The target was the uncharacterized protein aq_532 from Aquifex aeolicus: SDYLLRAESLFSQLKDANAKEETPYLYGKVKGYYEAIKLYAVEYKEDRIKTLFTLMSKNTKKAVRGAYTEREPLTELITFEPRVYFEEYCDGIMDECFYEKHYEKEKFIELVDYFSLKRRVEFLRNHEGKYCAPFDFGMAEALFNAVSLELMQEKPDEKVLIALREKLEPILVMAEEKLRYAMKKELPCYRNRLSEHIGYWKP

The starting antibody Fv had these heavy (HC) and light (LC) chains, each numbered sequentially: VH: QVTLKESGPTLVKPTQTLTLTCTFSGFSLSTFGMGVAWIRQPPGKALEWLAHIYWDDEKDYYPALKNRLTITKDTSKNQVVLTMTNMDPVDTATYYCARIEGYYDSYGPFDYWGQGTLVTVSS VL: EIVLTQSPDFQSVTPKEKVTITCRASQSIGTYIHWYQQKPDQYPKLLIKYASESISGVPSRFSGSGSGTDFTLTINSLEAEDAATYYCQQSYSWPYTFGQGTKVEIK

Modelled complex:
């Protein structure tokens, strides 16, 4: 498809701009979207490829611009917010009613352990993951966004969800290990940025 | 089926503010990735990009004109509005609105254009 | 800002002959160049995107090539309706810029 070739061209542009060195968080994010696009290309799902390409293109622009302006903002985090409902169960003998909590698409949420993924990505995002593990955090964030987007589909594809999860987990673990080490050793990425961001993040 | 149409005054006096409205159909700026741009063309001269706006309200302006331009959108009306202050005779041009290729691409071309509206700035 | 220089500014060409228009960028822009056709008193129409990618509804006689700094639009066999001004446009870096245009007329 035209989109896979265009995606490859965008990635090459990042290399030309030295984005890996200059904007490593955004570079990682673009790389994560590129990997997700390749997974969808195997399944020939053009509409999902188009959505991921849009995100990849937007982040590529910011990475290239950021390399020029020495700026690297956090970009989109896409979360799936499943509808919650309760099933009532009444015990006629005891004349009591109990409620059981359920989520829409519960099977798929459990398949990828979605709520755990969400908490882990949000932790990195809120605790200097961009500075202490920029490439791994960026890539993990993009793959997490791809998981969220798949869960938002009317009929999520189990094979794609498993493949995305398998790519995401080792990258997420690496980002978490880098952050944990930085926190333990009080590295400048964590210590200096935390001090600089407290007022910024407390509106 | 995608269409865009520019509307607004065709004659403006120097120093006045120009407001142009782009009304479009066949797509929506509520759709993930969509964007609309304004481009102008002085008579007999090359095309000049002015500004663009995306579905998520991200905006960019031609740097030399940034202090004079404001771009906004009304997603429910399928409209994008360009405001340009302190008009001068050198701003006489045909003003076009255009869709940025059907899916958001910061590096994408302009695939559908309006017919354009000639704005003359004269005392 | 990136300057695009087209060549030639003007061509008068016999029908059915090949037309070649070049666009040179002031810096490398990869394949982020697009070509438009603008007939008199009309809005521009997209012909070629990303240097060489075709557009649905555009006749196959139009093709594009190049990467880096040198790009070419080719009309393999000129038809009467192809008399127009042609513009290249880069989307590599803000601000977006257009070439000065190449006017093609039927001899």
């Amino acid at each position: 498809s035209d989109y896979l070739l265009r995606a490859e061209s965008l990635f090459s542009q990042l290399k030309d701009a030295n984005a890996k060195e200059e904007t490593p968080y955004l570079y990682g994010k673009v790389k994560g979207y590129y990997e997700a696009i390749k997974l969808y290309a195997v399944e020939y799902k053009e509409d999902r490829i188009k959505t991921l390409f849009t995100l990849m293109s937007k982040n590529t622009k910011k990475a290239v611009r950021g390399a020029y302006t020495e700026r690297e903002p956090l970009t989109e985090l896409i979360t799936f917010e499943p509808r919650v409902y309760f099933e009532e169960y009444c015990d006629g003998i005891m004349d009591e009613c109990f409620y059981e909590k359920h989520y829409e698409k519960e099977k798929f949420i459990e398949l990828v352990d979605y709520f755990s993924l969400k908490r882990r990505v949000e932790f990195l995002r809120n605790h200097e993951g961009k500075y202490c593990a920029p490439f791994d955090f960026g890539m993990a964030e993009a793959l997490f966004n791809a998981v969220s987007l798949e869960l938002m589909q009317e009929k999520p594809d189990e094979k794609v969800l498993i493949a995305l999860r398998e790519k995401l987990e080792p990258i997420l673990v690496m980002a978490e290990e880098k952050l944990r080490y930085a926190m333990k050793k009080e590295l400048p990425c964590y210590r200096n940025r935390l001090s600089e961001h407290i007022g910024y993040w407390k509106p | 089926q995608v269409t865009l149409k520019e509307s607004g005054p065709t004659l403006v006096k120097p120093t006045q503010t120009l407001t142009l409205t782009c009304t479009f159909s066949g797509f929506s700026l509520s759709t993930f990735g969509m964007g609309v741009a304004w481009i102008r063309q002085p008579p007999g001269k090359a095309l000049e990009w002015l500004a663009h706006i995306y579905w998520d309200d991200e905006k960019d302006y031609y740097p030399a004109l940034k202090n004079r331009l404001t771009i906004t959108k009304d997603t429910s009306k399928n409209q994008v509005v360009l405001t340009m202050t302190n008009m001068d005779p050198v701003d006489t041009a045909t003003y076009y609105c255009a869709r940025i290729e059907g899916y958001y691409d910061s590096y994408g071309p302009f695939d559908y254009w309006g017919q354009g509206t000639l704005v003359t700035v004269s005392s | 800002e990136i300057v695009l220089t087209q060549s030639p500014d003007f061509q008068s060409v016999t029908p059915k002959e090949k037309v070649t228009i070049t666009c040179r960028a002031s810096q490398s822009i990869g394949t982020y160049i697009h070509w438009y056709q603008q007939k008199p008193d009309q809005y521009p129409k997209l012909l070629i995107k990303y240097a060489s990618e075709s557009i649905s509804g555009v006749p196959s006689r139009f093709s594009g090539s190049g990467s880096g700094t040198d790009f070419t639009l080719t009309i393999n066999s000129l038809e009467a309706e192809d008399a127009a001004t042609y513009y290249c446009q880069q989307s590599y870096s803000w601000p977006y810029t257009f070439g000065q245009g190449t006017k093609v007329e039927i001899k």

All structures and binding effects described here were predicted by computation, not measured.

The first mutant changed HC tyrosine 107 to serine in CDR-H3, LC glycine 30 to serine in CDR-L1 and LC serine 91 to tyrosine in CDR-L3. The original residues had no assignable contacts, because the starting design could not be placed reliably on the target. Predicted binding seemed as poor as before. The placement stayed uncertain, and the starting design remained the current lead.

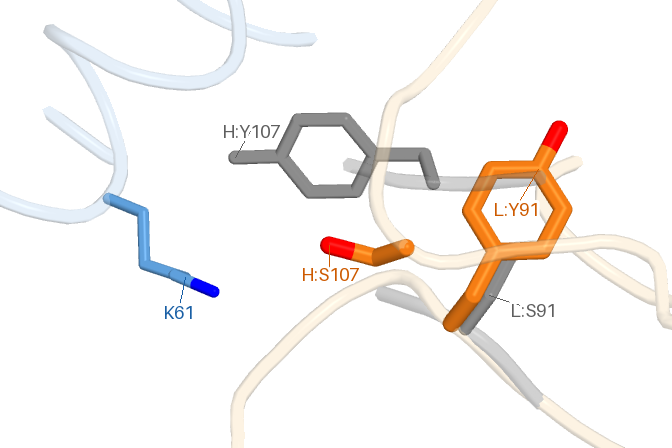
HC tyrosine 107 to serine and LC serine 91 to tyrosine near target Lys61, with the old binder overlaid on the new pose (old side chains gray, new orange, target blue). In every panel, a dashed line is a polar contact in that particular model; the discussion ignores those that don't recur across predictions.

The second mutant paired HC tyrosine 107 to serine with HC lysine 59 to glutamate in CDR-H2, again with no known prior contacts. Modeled binding was equally poor. No dependable binding mode emerged, and neither substitution was kept.

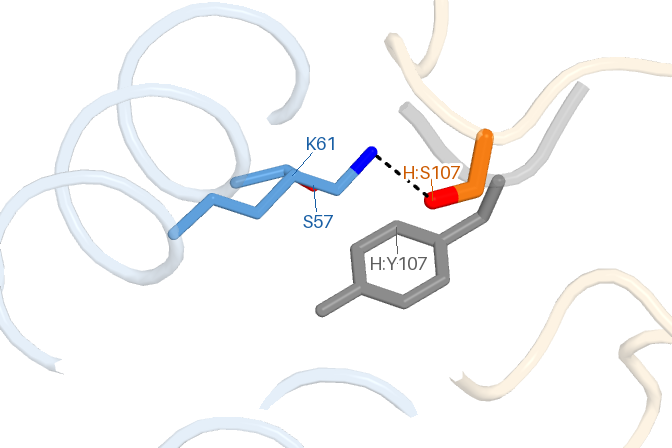
HC tyrosine 107 to serine near target Ser57 and Lys61, with the old binder overlaid on the new pose.

The third mutant combined HC lysine 59 to glutamate and HC tyrosine 107 to serine with HC lysine 66 to glutamate, at a framework position whose contacts were also unknown. The set was predicted to be neutral for binding and was dropped. The added negative charge left the docking unresolved.

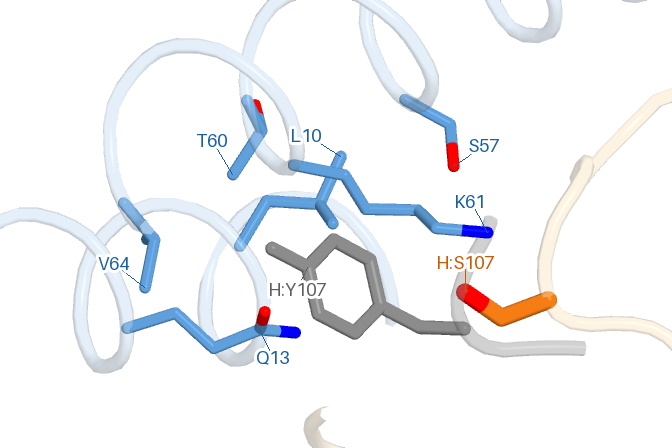
HC tyrosine 107 to serine among target Leu10, Gln13, Ser57, Thr60, Lys61 and Val64.

The fourth mutant, also built on the unplaced starting design, changed HC glutamate 58 to aspartate in CDR-H2, HC lysine 59 to glutamate and HC tyrosine 107 to serine. This form was predicted to grip the target far more tightly and became the current lead. HC Asp58 lay against target Lys58 and Lys62 and formed salt bridges with target Lys58 and Arg65. HC Glu59 only grazed target Arg65, as HC Ser107 did target Lys61. Aspartate 58 alone distinguished this mutant from the second, so it was decisive in this background. Its shorter side chain probably held the same charge at a better distance from this basic stretch of helix.

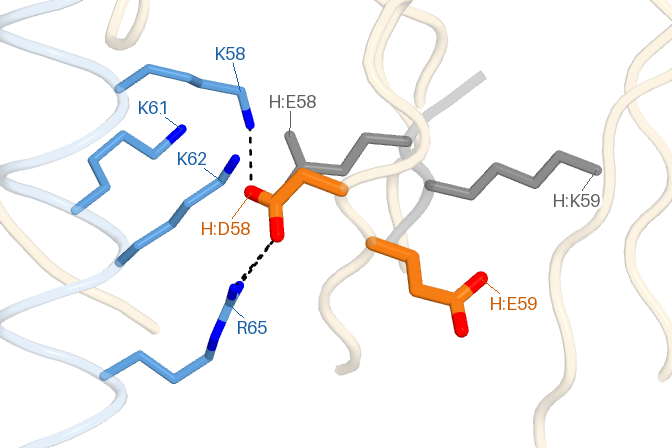
HC glutamate 58 to aspartate and HC lysine 59 to glutamate, with target Lys58, Lys61, Lys62 and Arg65.

The fifth mutant changed HC lysine 66 to glutamate, HC tyrosine 112 to serine in CDR-H3 and LC serine 93 to leucine in CDR-L3. None of the old residues contacted the target consistently. Modeling suggested that the binder roughly retained its affinity, and the current lead stood. LC Leu93 met target Tyr68, and LC Trp94 gained contact with target Arg65 and Thr69. Losses in CDR-H2, including the salt bridge from HC Asp56 to target Lys62, may have offset these gains.

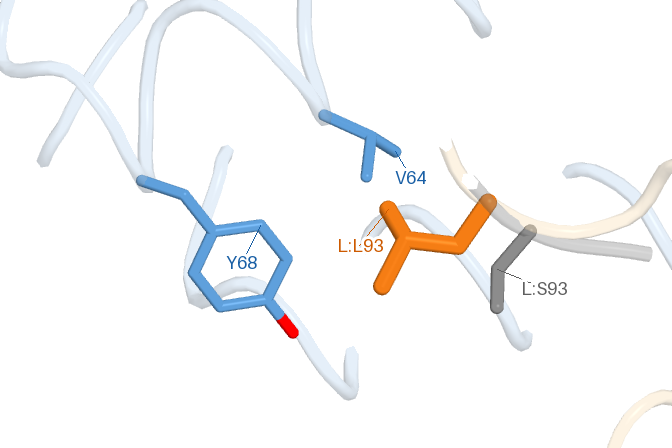
LC serine 93 to leucine beside target Val64 and Tyr68.

The sixth mutant changed HC methionine 34 to valine in CDR-H1, HC histidine 52 to aspartate in CDR-H2, HC serine 107 to methionine and LC threonine 31 to asparagine in CDR-L1. HC His52 and Ser107 had brushed target Lys61, while the other two had no stable partner. Per the model, binding moved upward, and this mutant became the current lead. HC Asp52 formed a salt bridge with target Lys61, which lost its hydrogen bond to LC Tyr96. HC Met107 rested on target Gln13 and Lys61, LC Asn31 just reached target Ser9, and HC Val34 stayed out of contact. Charge pairing and the longer methionine side chain were plausible contributors, but no substitution was isolated.

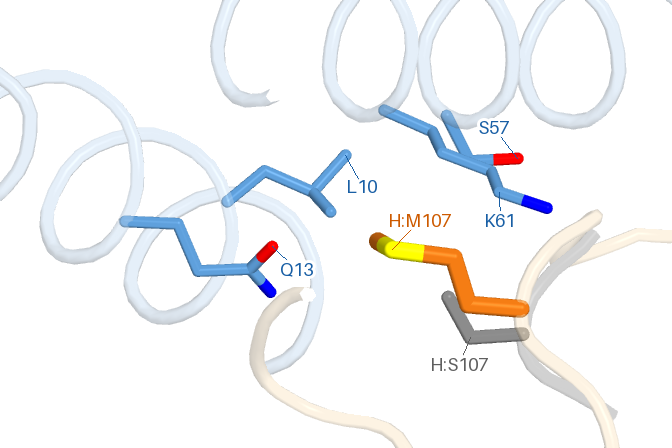
HC serine 107 to methionine, with target Leu10, Gln13, Ser57 and Lys61.

The seventh mutant changed LC serine 28 to arginine in CDR-L1, and LC tryptophan 94 to leucine and LC tyrosine 96 to tryptophan in CDR-L3. LC Trp94 had covered target Arg65, Tyr68 and Thr69, LC Tyr96 had leaned on target Lys61, and LC Ser28 had no regular contact. Computed binding strength seemed about level with the current lead, which was retained. LC Leu94 and Trp96 both met target Lys61, while LC Arg28 found no partner. Target Lys61 switched its salt bridge from HC Asp52 to HC Asp58, suggesting a rearrangement without net benefit.

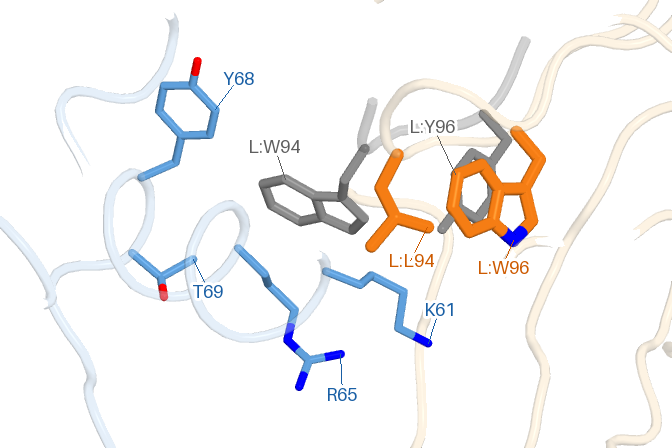
LC tryptophan 94 to leucine and LC tyrosine 96 to tryptophan, with target Lys61, Arg65, Tyr68 and Thr69.

The eighth mutant changed HC methionine 107 to glutamine, where methionine had touched target Gln13 and Lys61. Predicted binding was about the same, and methionine stayed. The glutamine kept the contact with target Lys61 and hydrogen-bonded to target Gln13 and the backbone of target Ser57. These bonds may only have repaid the cost of removing an amide from water.

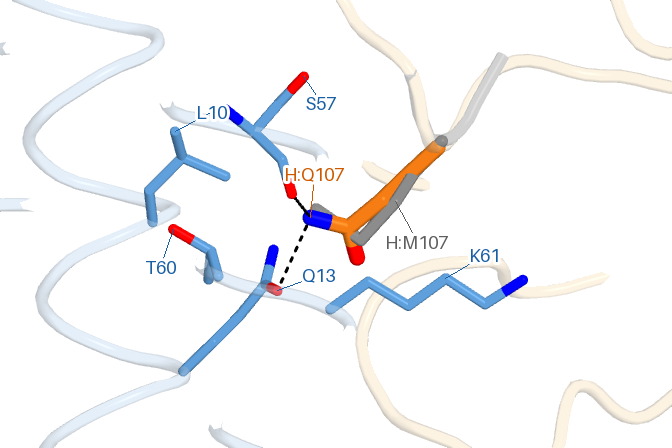
HC methionine 107 to glutamine among target Leu10, Gln13, Ser57, Thr60 and Lys61.

The ninth mutant changed LC tyrosine 96 to aspartate, replacing a ring that lay against target Lys61. The substitution was predicted to be slightly favorable and was carried forward. The aspartate made no lasting contact, but HC Met107 now also reached target Leu10 and Thr60. Removing the ring perhaps let CDR-H3 settle closer.

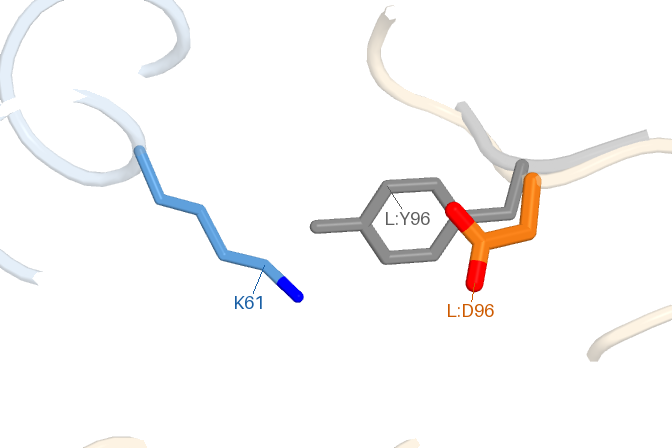
LC tyrosine 96 to aspartate near target Lys61.

The tenth mutant changed LC isoleucine 55 to threonine, at a noncontacting CDR-L2 position, and LC tryptophan 94 to leucine, where the ring had covered target Arg65, Tyr68 and Thr69. This form was predicted to grip far less tightly and was discarded. It could no longer be positioned reliably. Loss of the ring was a likely cause, although the threonine could not be excluded. LC Leu94 had been tolerated alongside LC Trp96 in the seventh mutant, so the loop may have needed a large aromatic residue at one of these two positions.

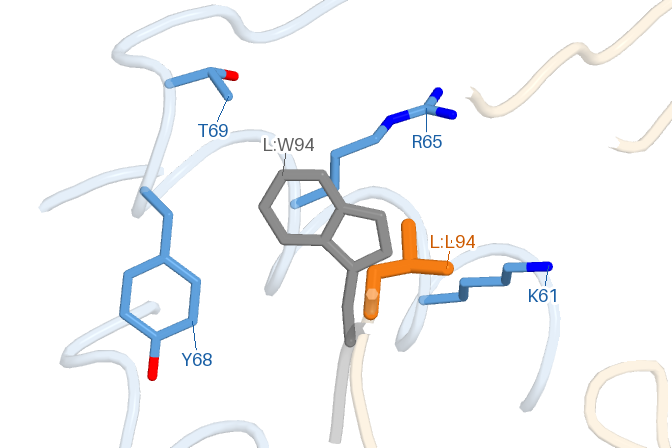
LC tryptophan 94 to leucine, with target Lys61, Arg65, Tyr68 and Thr69.

The eleventh mutant changed LC serine 93 to tyrosine, where serine had made no persistent contact. Modeling suggested a large loss of affinity, and the current lead stood. The tyrosine nevertheless hydrogen-bonded to target Asp16 and pressed against target Asp16, Val64 and Tyr68. Elsewhere, HC Trp55 lost target Lys58, CDR-H3 exchanged contacts, and HC Asp56 approached the like-charged target Glu76. The bulky ring probably gained its contacts by displacing the heavy chain.

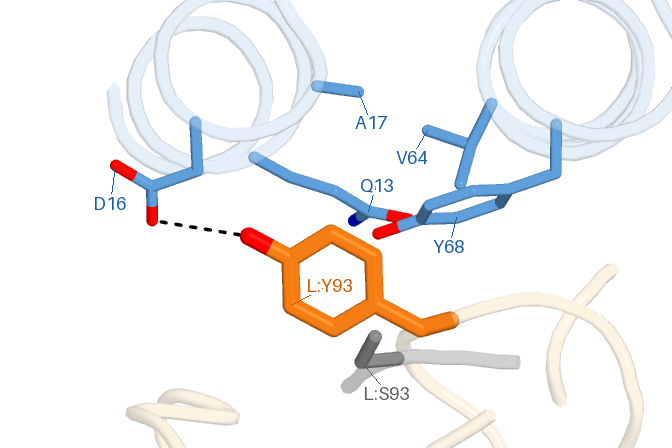
LC serine 93 to tyrosine among target Gln13, Asp16, Ala17, Val64 and Tyr68.

The twelfth mutant combined LC serine 93 to tyrosine with HC methionine 107 to glutamine. The serine had no steady partner, whereas the methionine had touched target Leu10, Gln13, Thr60 and Lys61. Per the model, binding moved downward relative to the current lead, and both substitutions were dropped. HC Gln107 made the same contacts as in the eighth mutant, and LC Tyr93 lay against target Asp16. HC Asp56 again neared target Glu76, and CDR-H3 lost backbone hydrogen bonds to target Thr54 and Ser57, consistent with the tyrosine again disturbing the heavy chain.

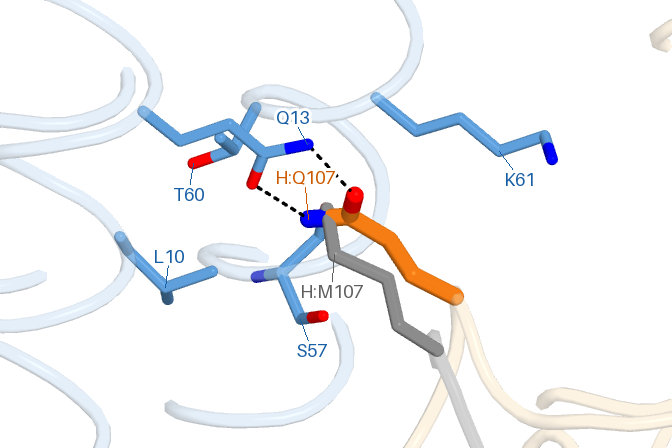
HC methionine 107 to glutamine, with target Leu10, Gln13, Ser57, Thr60 and Lys61.

The thirteenth mutant changed HC phenylalanine 32 to threonine in CDR-H1, where the ring had rested on target Thr51, Thr54 and Leu55. Predicted binding strength seemed far lower than for the current lead, so phenylalanine stayed. The threonine only skimmed target Thr54, and HC Tyr104 lost contacts with target Asp2 and Phe53. A small polar side chain apparently could not cover the nonpolar surface offered by the leucine and the threonine methyl groups.

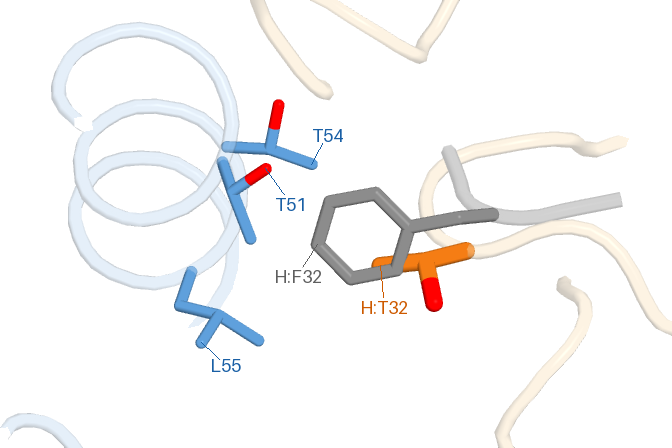
HC phenylalanine 32 to threonine beside target Thr51, Thr54 and Leu55.

The fourteenth mutant changed HC glycine 102 to alanine, at a CDR-H3 position in marginal contact with target Thr54. Predicted binding was stronger, and this mutant became the current lead. The contacts did not explain the gain: alanine touched target Thr54 just as lightly, and HC Tyr54 lost a hydrogen bond to target Lys61. Alanine restricts backbone motion more than glycine and may have steadied the loop.

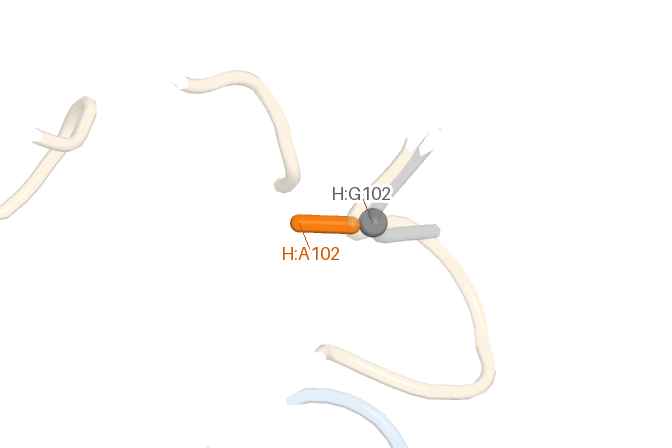
HC glycine 102 to alanine, with no target residue close enough to be drawn.

The fifteenth mutant changed HC methionine 107 to tyrosine, restoring the starting residue where methionine had contacted target Leu10, Gln13, Thr60 and Lys61. The substitution was predicted to be roughly neutral and was not adopted. The tyrosine lay against target Leu10, Gln13, Ser57 and Lys61, with hydrogen bonds to Gln13 and the Lys61 backbone. The site seemed to accept several long side chains, so this tyrosine alone was unlikely to explain the poor prediction for the starting design.

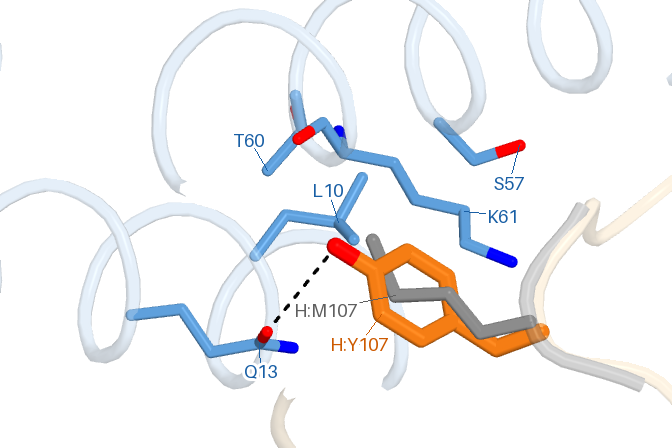
HC methionine 107 to tyrosine among target Leu10, Gln13, Ser57, Thr60 and Lys61.

The best design overall was the fourteenth mutant: VH: QVTLKESGPTLVKPTQTLTLTCTFSGFSLSTFGVGVAWIRQPPGKALEWLADIYWDDDEDYYPALKNRLTITKDTSKNQVVLTMTNMDPVDTATYYCARIEAYYDSMGPFDYWGQGTLVTVSS VL: EIVLTQSPDFQSVTPKEKVTITCRASQSIGNYIHWYQQKPDQYPKLLIKYASESISGVPSRFSGSGSGTDFTLTINSLEAEDAATYYCQQSYSWPDTFGQGTKVEIK

It differed from the start by HC Val34, Asp52, Asp58, Glu59, Ala102 and Met107, and LC Asn31 and Asp96. Its interface was modeled with confidence, and its predicted binding was far better than that of the start.

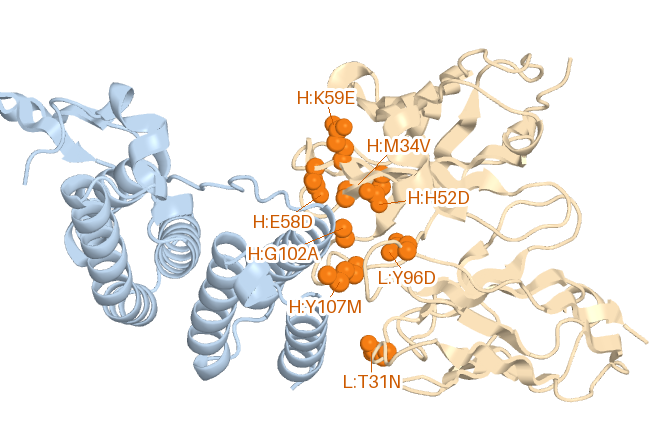
The final complex, with the target pale blue, the binder pale orange and side chains that differ from the start as orange spheres.

Overall, the predictions favored an acidic CDR-H2 facing the target's basic helix, with HC Asp56, Asp58 and Asp60 bridging to the cluster of target Lys58, Lys62 and Arg65. Length mattered as well as charge, since HC position 58 called for aspartate over glutamate. HC Asp105 and LC Glu53 paired similarly with target Arg6.

Aromatic residues supplied much of the modeled packing: HC Phe32 on target Thr51, Thr54 and Leu55, HC Tyr54 and Trp55 around target Lys58, LC Tyr92 on target Gln13, and LC Trp94 on target Arg65, Tyr68 and Thr69. In CDR-H3, HC Tyr104 and Ser106 hydrogen-bonded along the helix at target Thr54 and Ser57. The predictions preferred alanine to glycine at HC position 102 and accepted methionine, glutamine or tyrosine at HC position 107. They disfavored shrinking HC Phe32 to threonine, placing tyrosine at LC position 93 and, less certainly, removing the aromatic rings from both LC positions 94 and 96. New local contacts were no guarantee of better predicted binding when established heavy-chain contacts were lost in exchange.